# Designing a minibinder against ubiquinol-cytochrome C reductase

A phenylalanine on one of the target's helices stands out at this site, its ring meeting side chains from two binder helices. Beside it runs a surface rich in methionine, leucine and glycine. The target is ubiquinol-cytochrome C reductase from the Klebsiella/Raoultella group, possibly just one domain, and the binder is a helical protein of 94 residues.

Target sequence: MSLYNDLVRHEFGKGATVDELEGIQNRMDEAVSDLLLGISAIGSLMFWATDNDNYTEETAKGDMRKIGAMLGTIGEVVLALNDTVANAGVCRSDCVKESKMRAGK

Starting binder: SKIRKKIKELFDLLMKIAGDPKEAIEIVAELYEKHKEELKGEEDVIEAIESLIELGELVKDPEIQEGILLAIINFLLVPPEVLEKIIETVRKIA

Predicted structure:
């Protein structure tokens, strides 16, 4: 139905270890950080590009619509990755609780 | 151009009123929602602005939040009437 729903993960396998889940979280956190830095840079570039007389208003509006389409897509990706990190975090917490219950006995 | 000056003016006014870029994004999001109907037909722009607002709520780094704010303001240029109305409102607050 949506790109977000196709990308977000709710399951990580019954045998997933704490280390594996942490690795997933770290890699996805890095991807989110990189994409957000890129979006921030695009905002700055759009601002300064409009100060150039050779970059016409007509061209700028066309580019903004194209960038807008890309940012809509990137937004869904970032939200799915961020929610997958949260879901992996819940799974990791459950793994830690089960390990403590066995050890504490 | 006067359009470029309006982007800088709105950014500067929002940062002055809000004190930080997260609050500035919240203010522009509220004003955008008030005027959203005027963006009818610019669906890629609407999607971009709404995605950027949601991402601004997730972000904790103020430098990234500033870039997101600039991007939101730039997208308001596509229908400059909304930008002008938002600037007028923010001027009254400042």
């Amino acid at each position: 139905m949506s790109l977000y729903n196709d990308l977000v993960r709710h399951e990580f396998g019954k045998g997933a270890t704490v280390d594996e889940l942490e690795g997933i979280q770290n890699r996805m956190d890095e991807a989110v950080s990189d994409l957000l830095l890129g979006i921030s840079a695009i905002g700055s570039l759009m601002f300064w590009a409009t100060d150039n007389d050779n970059y016409t208003e007509e061209t700028a509006k066309g580019d903004m619509r194209k960038i807008g389409a890309m940012l809509g897509t990137i937004g869904e990706v970032v939200l799915a990755l961020n929610d997958t990190v949260a879901n992996a975090g819940v799974c990791r917490s459950d793994c830690v609780k089960e390990s403590k219950m066995r050890a504490g006995k | 151009s006067k359009i470029r000056k309006k982007i800088k003016e709105l950014f500067d006014l929002l940062m002055k009123i809000a004190g930080d870029p997260k609050e500035a994004i919240e203010i522009v999001a509220e004003l955008y929602e008030k005027h959203k109907e005027e963006l009818k037909g610019e669906e890629d722009v609407i999607e971009a602005i709404e995605s950027l607002i949601e991402l601004g709520e997730l972000v904790k780094d103020p430098e990234i939040q500033e870039g997101i704010l600039l991007a939101i303001i730039n997208f308001l240029l596509v229908p400059p009437e909304v930008l002008e109305k938002i600037i007028e409102t923010v001027r009254k607050i400042a």

Every structure and outcome here comes from computer prediction, with no assay behind it. Each trial applies two mutations to the parent sequence, meaning the best design so far.

That phenylalanine is the target's F47, which sits against binder helices 1 and 4. Binder helix 3 follows the target from G68 to L79.

## 1. E42→D and L58→S

Binder loop residue E42 forms a salt bridge with target R65, while L58 in helix 3 rests on target L79. The modeled complex suggests that these mutations loosen binding relative to the parent sequence. No reliable binding arrangement emerges, so a shorter acid or lost hydrophobic contact is only a possible cause.

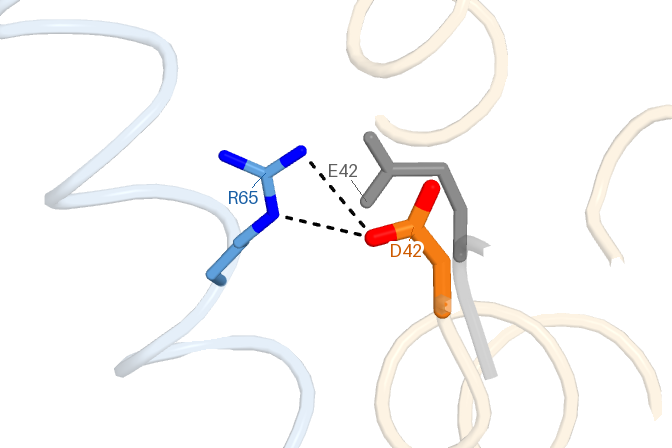
E42→D near target R65, with the old side chain gray, the new one orange and target residues blue. Throughout, dashed lines are the polar contacts of just the one model drawn; the description keeps to bonds found in a majority of the models.

## 2. L58→I and L70→K

Binder L58 contacts target L79, and L70 in helix 4 lies against target G43 and F47. This variant is predicted to bind far more strongly, and it becomes the parent sequence.

I58 now meets target N82, and K70 keeps the contact with F47. Binder R4, F11 and L55 gain packing against target D53, F47 and L79, respectively. Lysine may suit this edge because its carbon chain can cover a ring while its charge stays solvated, but either mutation could be responsible.

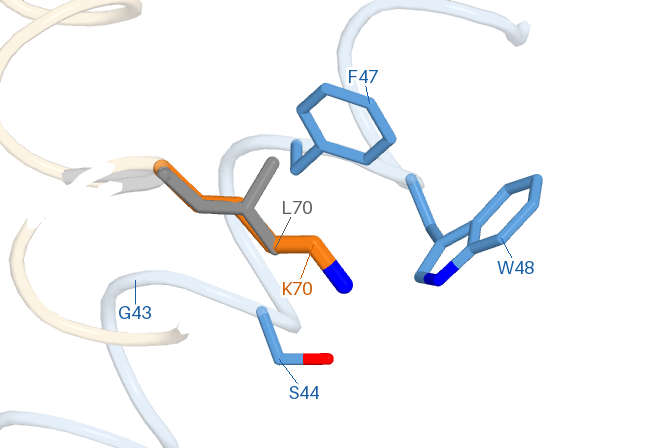
L70→K beside target G43, S44, F47 and W48.

## 3. E42→Y and A71→R

Binder E42 pairs with target R65, and A71 in helix 4 grazes target G43 and M46. Should the binder carry both mutations, its affinity is expected to fall sharply. The variant cannot be placed with confidence. Tyrosine removes the charge that pairs with R65, and arginine probably lacks room so near the target helix.

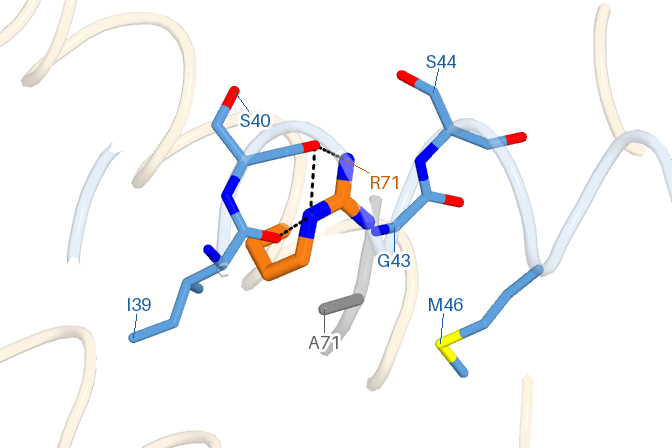
A71→R near target S40, G43 and M46.

## 4. R4→Q and I58→N

In binder helix 1, R4 hydrogen-bonds to the backbone of target T50, touches D51 and forms a salt bridge with D53. Binder I58 meets target N82. Under these mutations, predicted binding is much worse. Q4 still touches T50 and D51 but loses both polar links, and N58 has no stable partner. Either loss could matter.

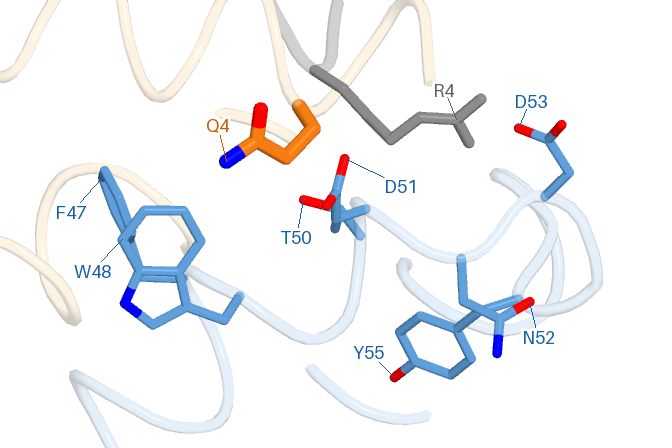
R4→Q near target T50, D51 and D53.

## 5. K8→Y and I64→E

Binder K8 lies on target F47 and W48, while I64 in helix 4 covers target L36, L37 and S40. Predicted affinity is maintained, and the parent sequence stays.

Y8 adds hydrogen bonds to the target backbone at F47 and D51. E64 gives up L36, and binder R4 loses its salt bridge, so gains and losses may cancel.

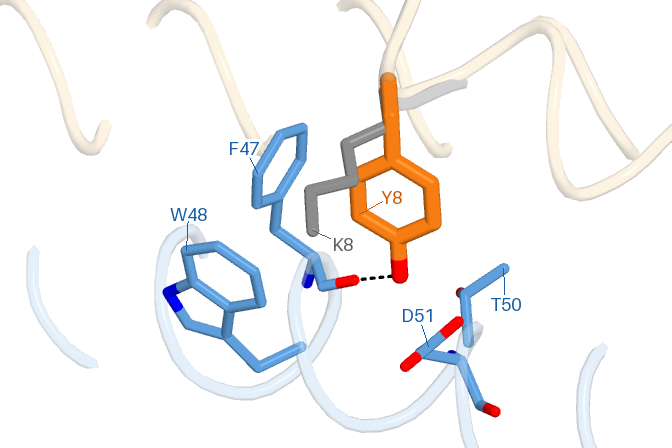
K8→Y beside target F47, W48, T50 and D51.

## 6. R4→E and G67→V

Binder R4 pairs with target D53, and G67 in helix 4 skims target S40, G43 and S44. The model suggests much looser binding, with no trustworthy placement. Glutamate could repel the target's D51 and D53, while valine could wedge apart closely spaced helices.

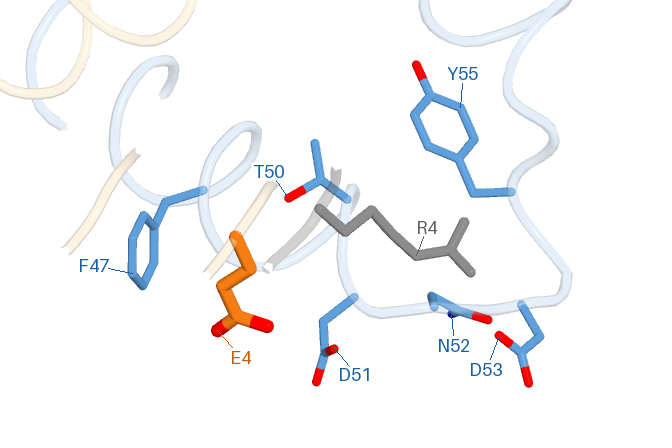
R4→E near target T50, D51 and D53.

## 7. L52→I and N74→Y

Binder L52 touches target L71. N74 in helix 4 sits against target M46 and M64 and hydrogen-bonds to T50. In the prediction, this variant seems to bind far less strongly than the parent sequence.

I52 retains L71, and Y74 keeps both methionines while hydrogen-bonding to target Y55. Packing is lost at target D53, A69 and L79, however, hinting that the larger ring shifts the binder.

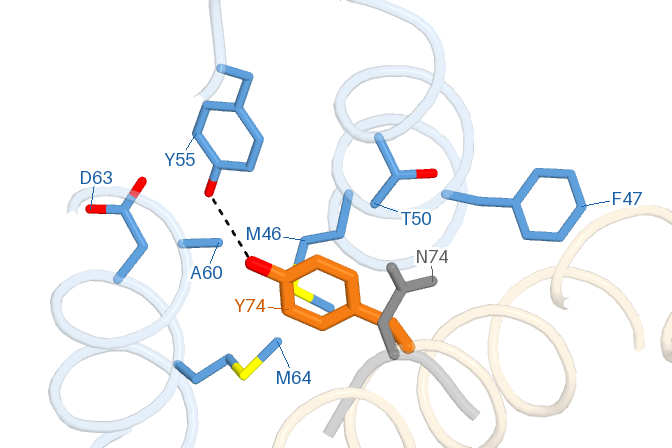
N74→Y among target M46, T50, Y55 and M64.

## 8. E54→D and I64→V

Binder E54 leans on target L79, and binder I64 covers target L36, L37 and S40. With both shortened, affinity is expected to hold steady, and neither mutation is kept. D54 only brushes L79 and V64 loses L37, which suggests some slack at these contacts.

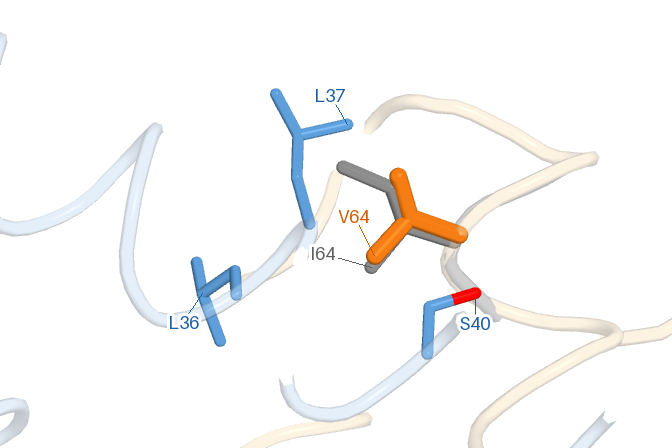
I64→V beside target L36, L37 and S40.

## 9. R4→A and K70→Y

Binder R4 engages target T50, D51 and D53, while binder K70 rests on target F47. Under this pair, modeled binding is far worse. A4 reaches only D51. Y70 still contacts F47, but binder F11 no longer does. Lost polar links or crowding around the phenylalanine could explain the drop.

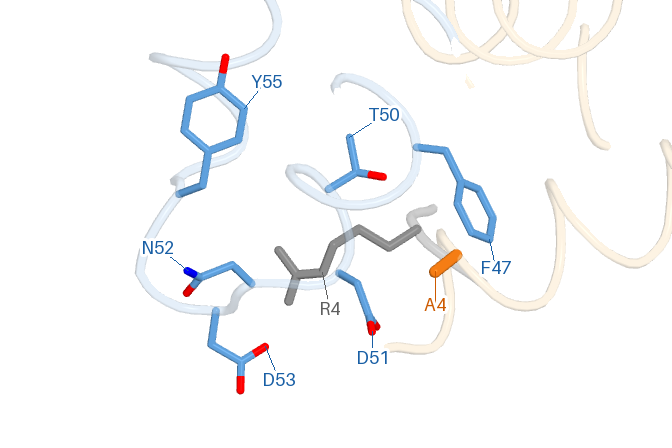
R4→A near target T50, D51 and D53.

## 10. G67→S and N74→Q

In binder helix 4, G67 lies close to target S40, G43 and S44, and N74 contacts target M46, T50 and M64. Predicted affinity worsens greatly. There is no dependable structure to inspect, but both mutations add bulk, consistent with a helix face that has little spare room.

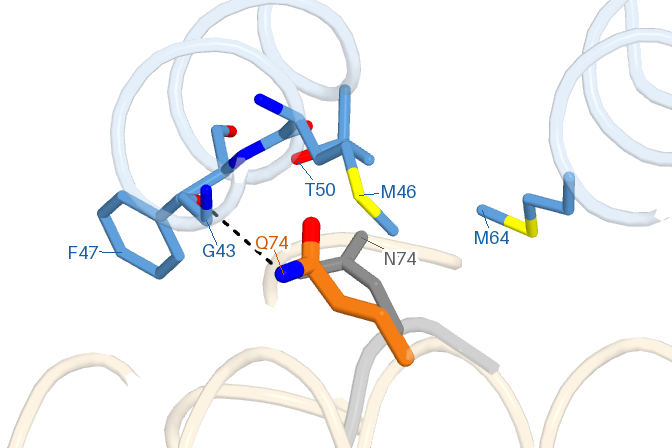
N74→Q near target M46, T50 and M64.

## 11. D44→N and N74→A

D44 in binder helix 3 touches target A69, while binder N74 meets target M46, M64 and T50. The modeled complex suggests tighter binding, and both mutations join the parent sequence.

N44 adds a hydrogen bond to the backbone of target R65, and A74 keeps only M46. Binder I7, K70 and L77 gain contacts with target T50, S44 and E57, respectively. Alanine may let the helix settle closer, which fits the tyrosine and glutamine results, though N44 could also supply the gain.

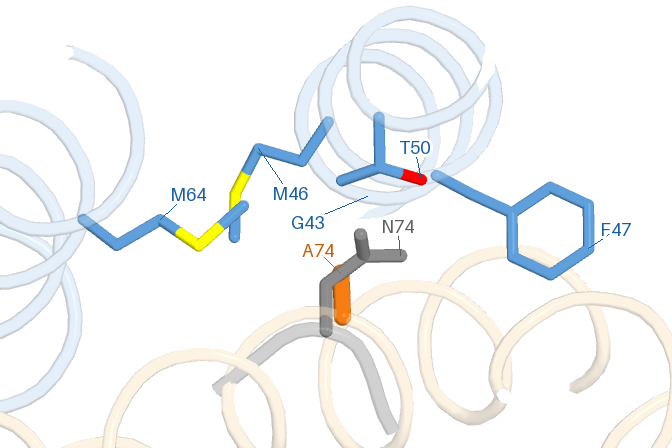
N74→A near target M46, T50 and M64.

## 12. K8→Q and F75→L

Binder K8 contacts target F47 and W48. F75 in helix 4 fills a pocket lined by target M46, M64, I67, G68 and L71. The variant is predicted to bind about as strongly as the parent sequence, which stays.

Q8 keeps F47 and hydrogen-bonds to target D51. L75 reaches only the methionines, but new contacts from binder A74, L77 and V78 may compensate.

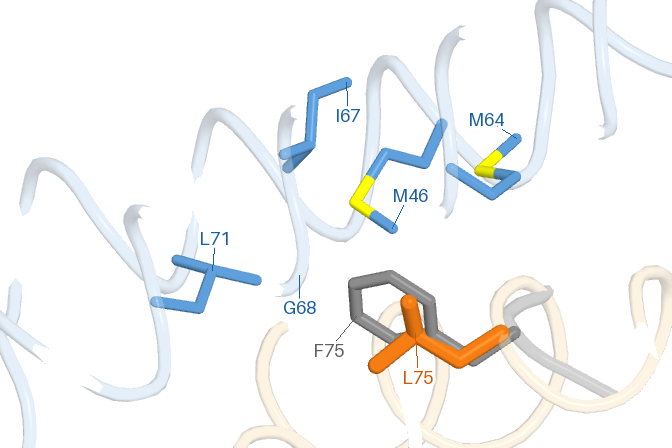
F75→L among target M46, M64, I67, G68 and L71.

## 13. R4→Q and E47→R

Binder R4 bonds to target T50 and D53, while E47 in helix 3 scarcely reaches target G72. Should the binder carry these mutations, its computed affinity holds steady, so they are not retained.

Q4 hydrogen-bonds to T50. R47 hydrogen-bonds to target T73 and forms a salt bridge with E76. That bridge may offset the lost one, or neither may count for much.

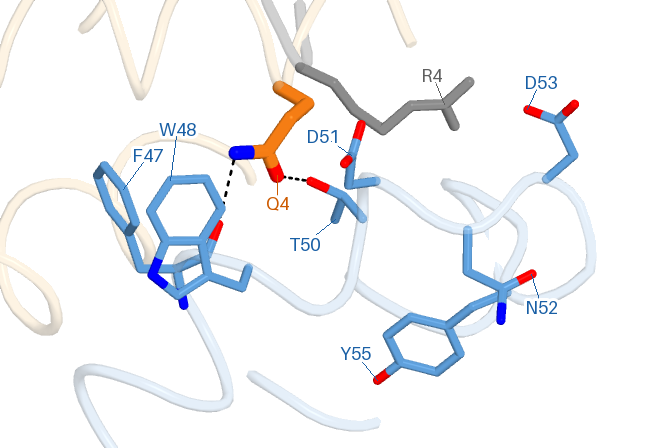
R4→Q beside target T50, D51 and D53.

## 14. F11→Y and F75→L

F11 in binder helix 1 touches target F47, and binder F75 occupies the pocket by target M46 and M64. Predicted binding is essentially unaffected, and the parent sequence stands. Y11 preserves the ring contact, and L75 again meets just the methionines. Leucine appears to be an adequate substitute here.

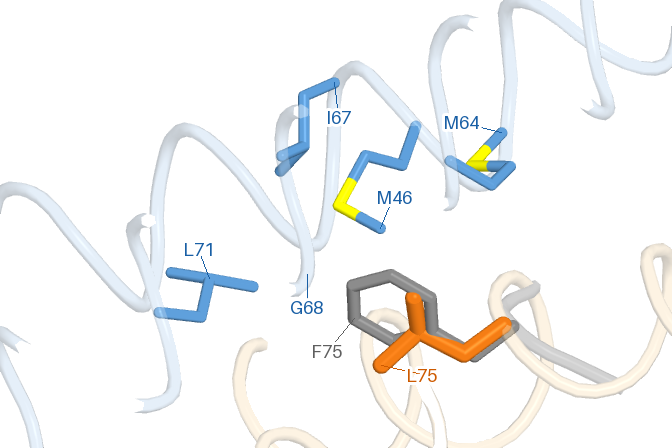
F75→L beside target M46, M64 and L71.

## 15. R4→Q and A71→G

Binder R4 links to target T50 and D53, and binder A71 lightly contacts target G43 and M46. Modeled affinity is maintained, with no change of parent sequence.

Q4 hydrogen-bonds to target T50 and the F47 backbone, while G71 keeps the same faint contacts. Since no replacement salt bridge appears, the one to D53 looks dispensable in this background.

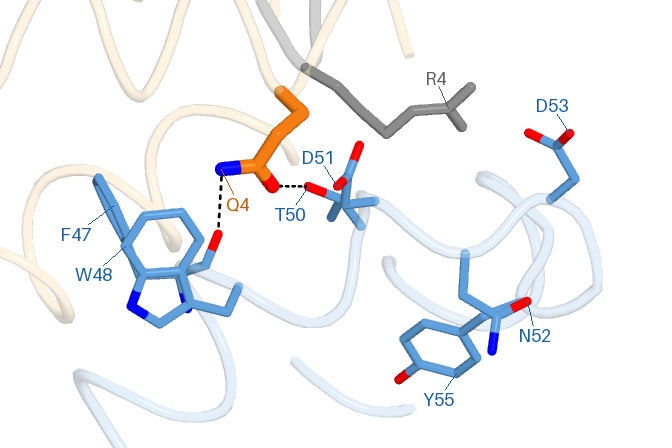
R4→Q near target F47, W48, T50 and D51.

## 16. R4→Q and A48→H

Binder R4 holds target T50 and D53, while A48 in helix 3 sits on target G68. The model suggests that this pair loosens binding greatly.

Q4 touches target T50 and D51. H48 lies over target A69 and G72, and binder N44 and I58 lose their contacts. Because R4→Q is tolerated in trials 13 and 15, histidine is the likelier cause, perhaps by displacing helix 3.

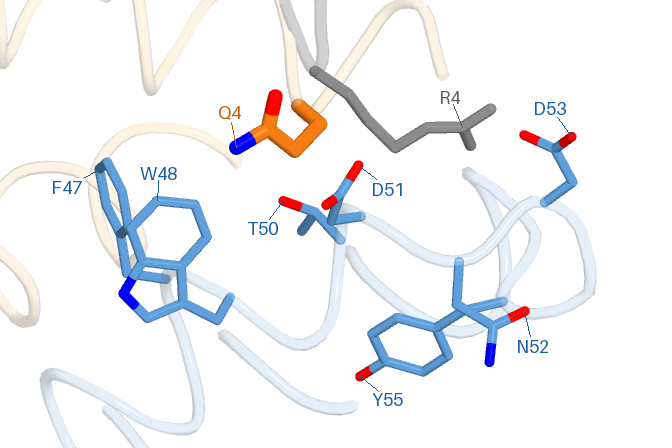
R4→Q with target T50, D51 and D53.

## 17. A48→I and F75→Y

Binder A48 faces target G68, which also lines the pocket around binder F75. This variant seems, in the model, to bind less strongly than the parent sequence.

I48 still touches G68. Y75 hydrogen-bonds to the target backbone at M64 and G68 but loses I67 and L71, and binder N44 again disengages. Extra bulk at 48 or a hydroxyl in a nonpolar pocket could be responsible.

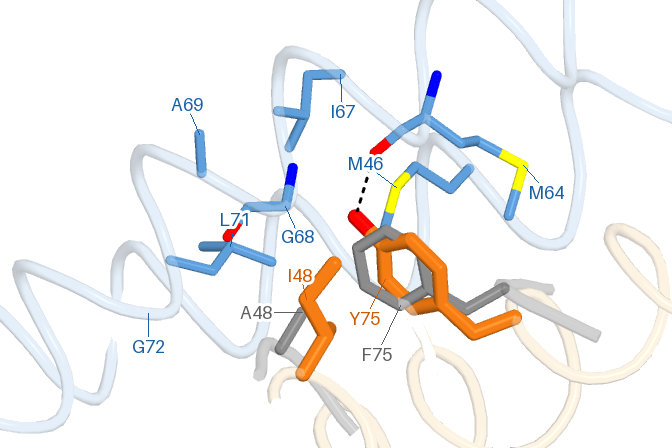
F75→Y and A48→I among target M46, M64, G68 and L71.

## 18. A48→L and S51→N

In binder helix 3, A48 rests on target G68 and S51 hydrogen-bonds to the backbone of target G72. With these mutations, affinity is expected to fall steeply.

L48 reaches target G68 and L71, but N51 loses the hydrogen bond, and binder N44 lets go of target R65 and A69. Every larger residue tried at 48 comes with that loss at N44, suggesting that bulk pries the helices apart.

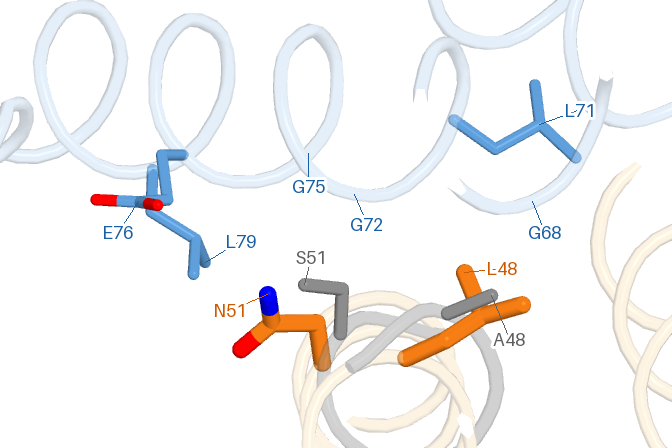
A48→L and S51→N near target G68, L71, G72 and E76.

## What the target wants from a binder

The best design comes from trial 11. It carries D44→N, L58→I, L70→K and N74→A, has a confidently modeled interface, and is predicted to bind far better than the start.

Final binder: SKIRKKIKELFDLLMKIAGDPKEAIEIVAELYEKHKEELKGEENVIEAIESLIELGEIVKDPEIQEGILKAIIAFLLVPPEVLEKIIETVRKIA

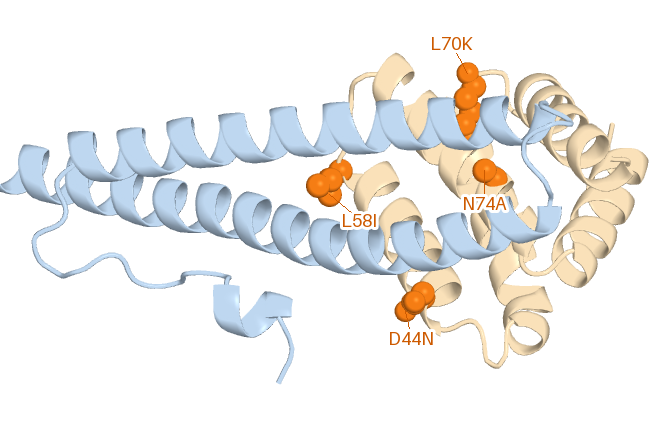
The whole final complex, with the target pale blue, the binder pale orange and side chains that differ from the start as orange spheres.

The predictions favor small side chains where the helices approach closely: binder A48 and S51 opposite target G68 and G72, glycine at binder 67, alanine or glycine at 71, and alanine at 74. A target glycine leaves its backbone exposed, so a small partner can lie almost flat against it.

Around these positions, they favor nonpolar packing. Binder 75 takes phenylalanine or leucine against the target's methionines, and binder L55, I58 and I64 cover the region around target L36, L79 and N82. Binder I7 and F11 surround target F47, along with K8 and K70.

At the edges, the favored design pairs binder E42 and N44 with target R65. Binder position 4 accepts arginine or, in the final background, glutamine, both able to hydrogen-bond to target T50.

The predictions argue against added bulk at binder 48, 51, 67, 71 and 74, small polar residues at 58, alanine or glutamate at 4, tyrosine at 70 or 75, and replacing E42. All mutations come in pairs, so these single-position preferences remain inferences.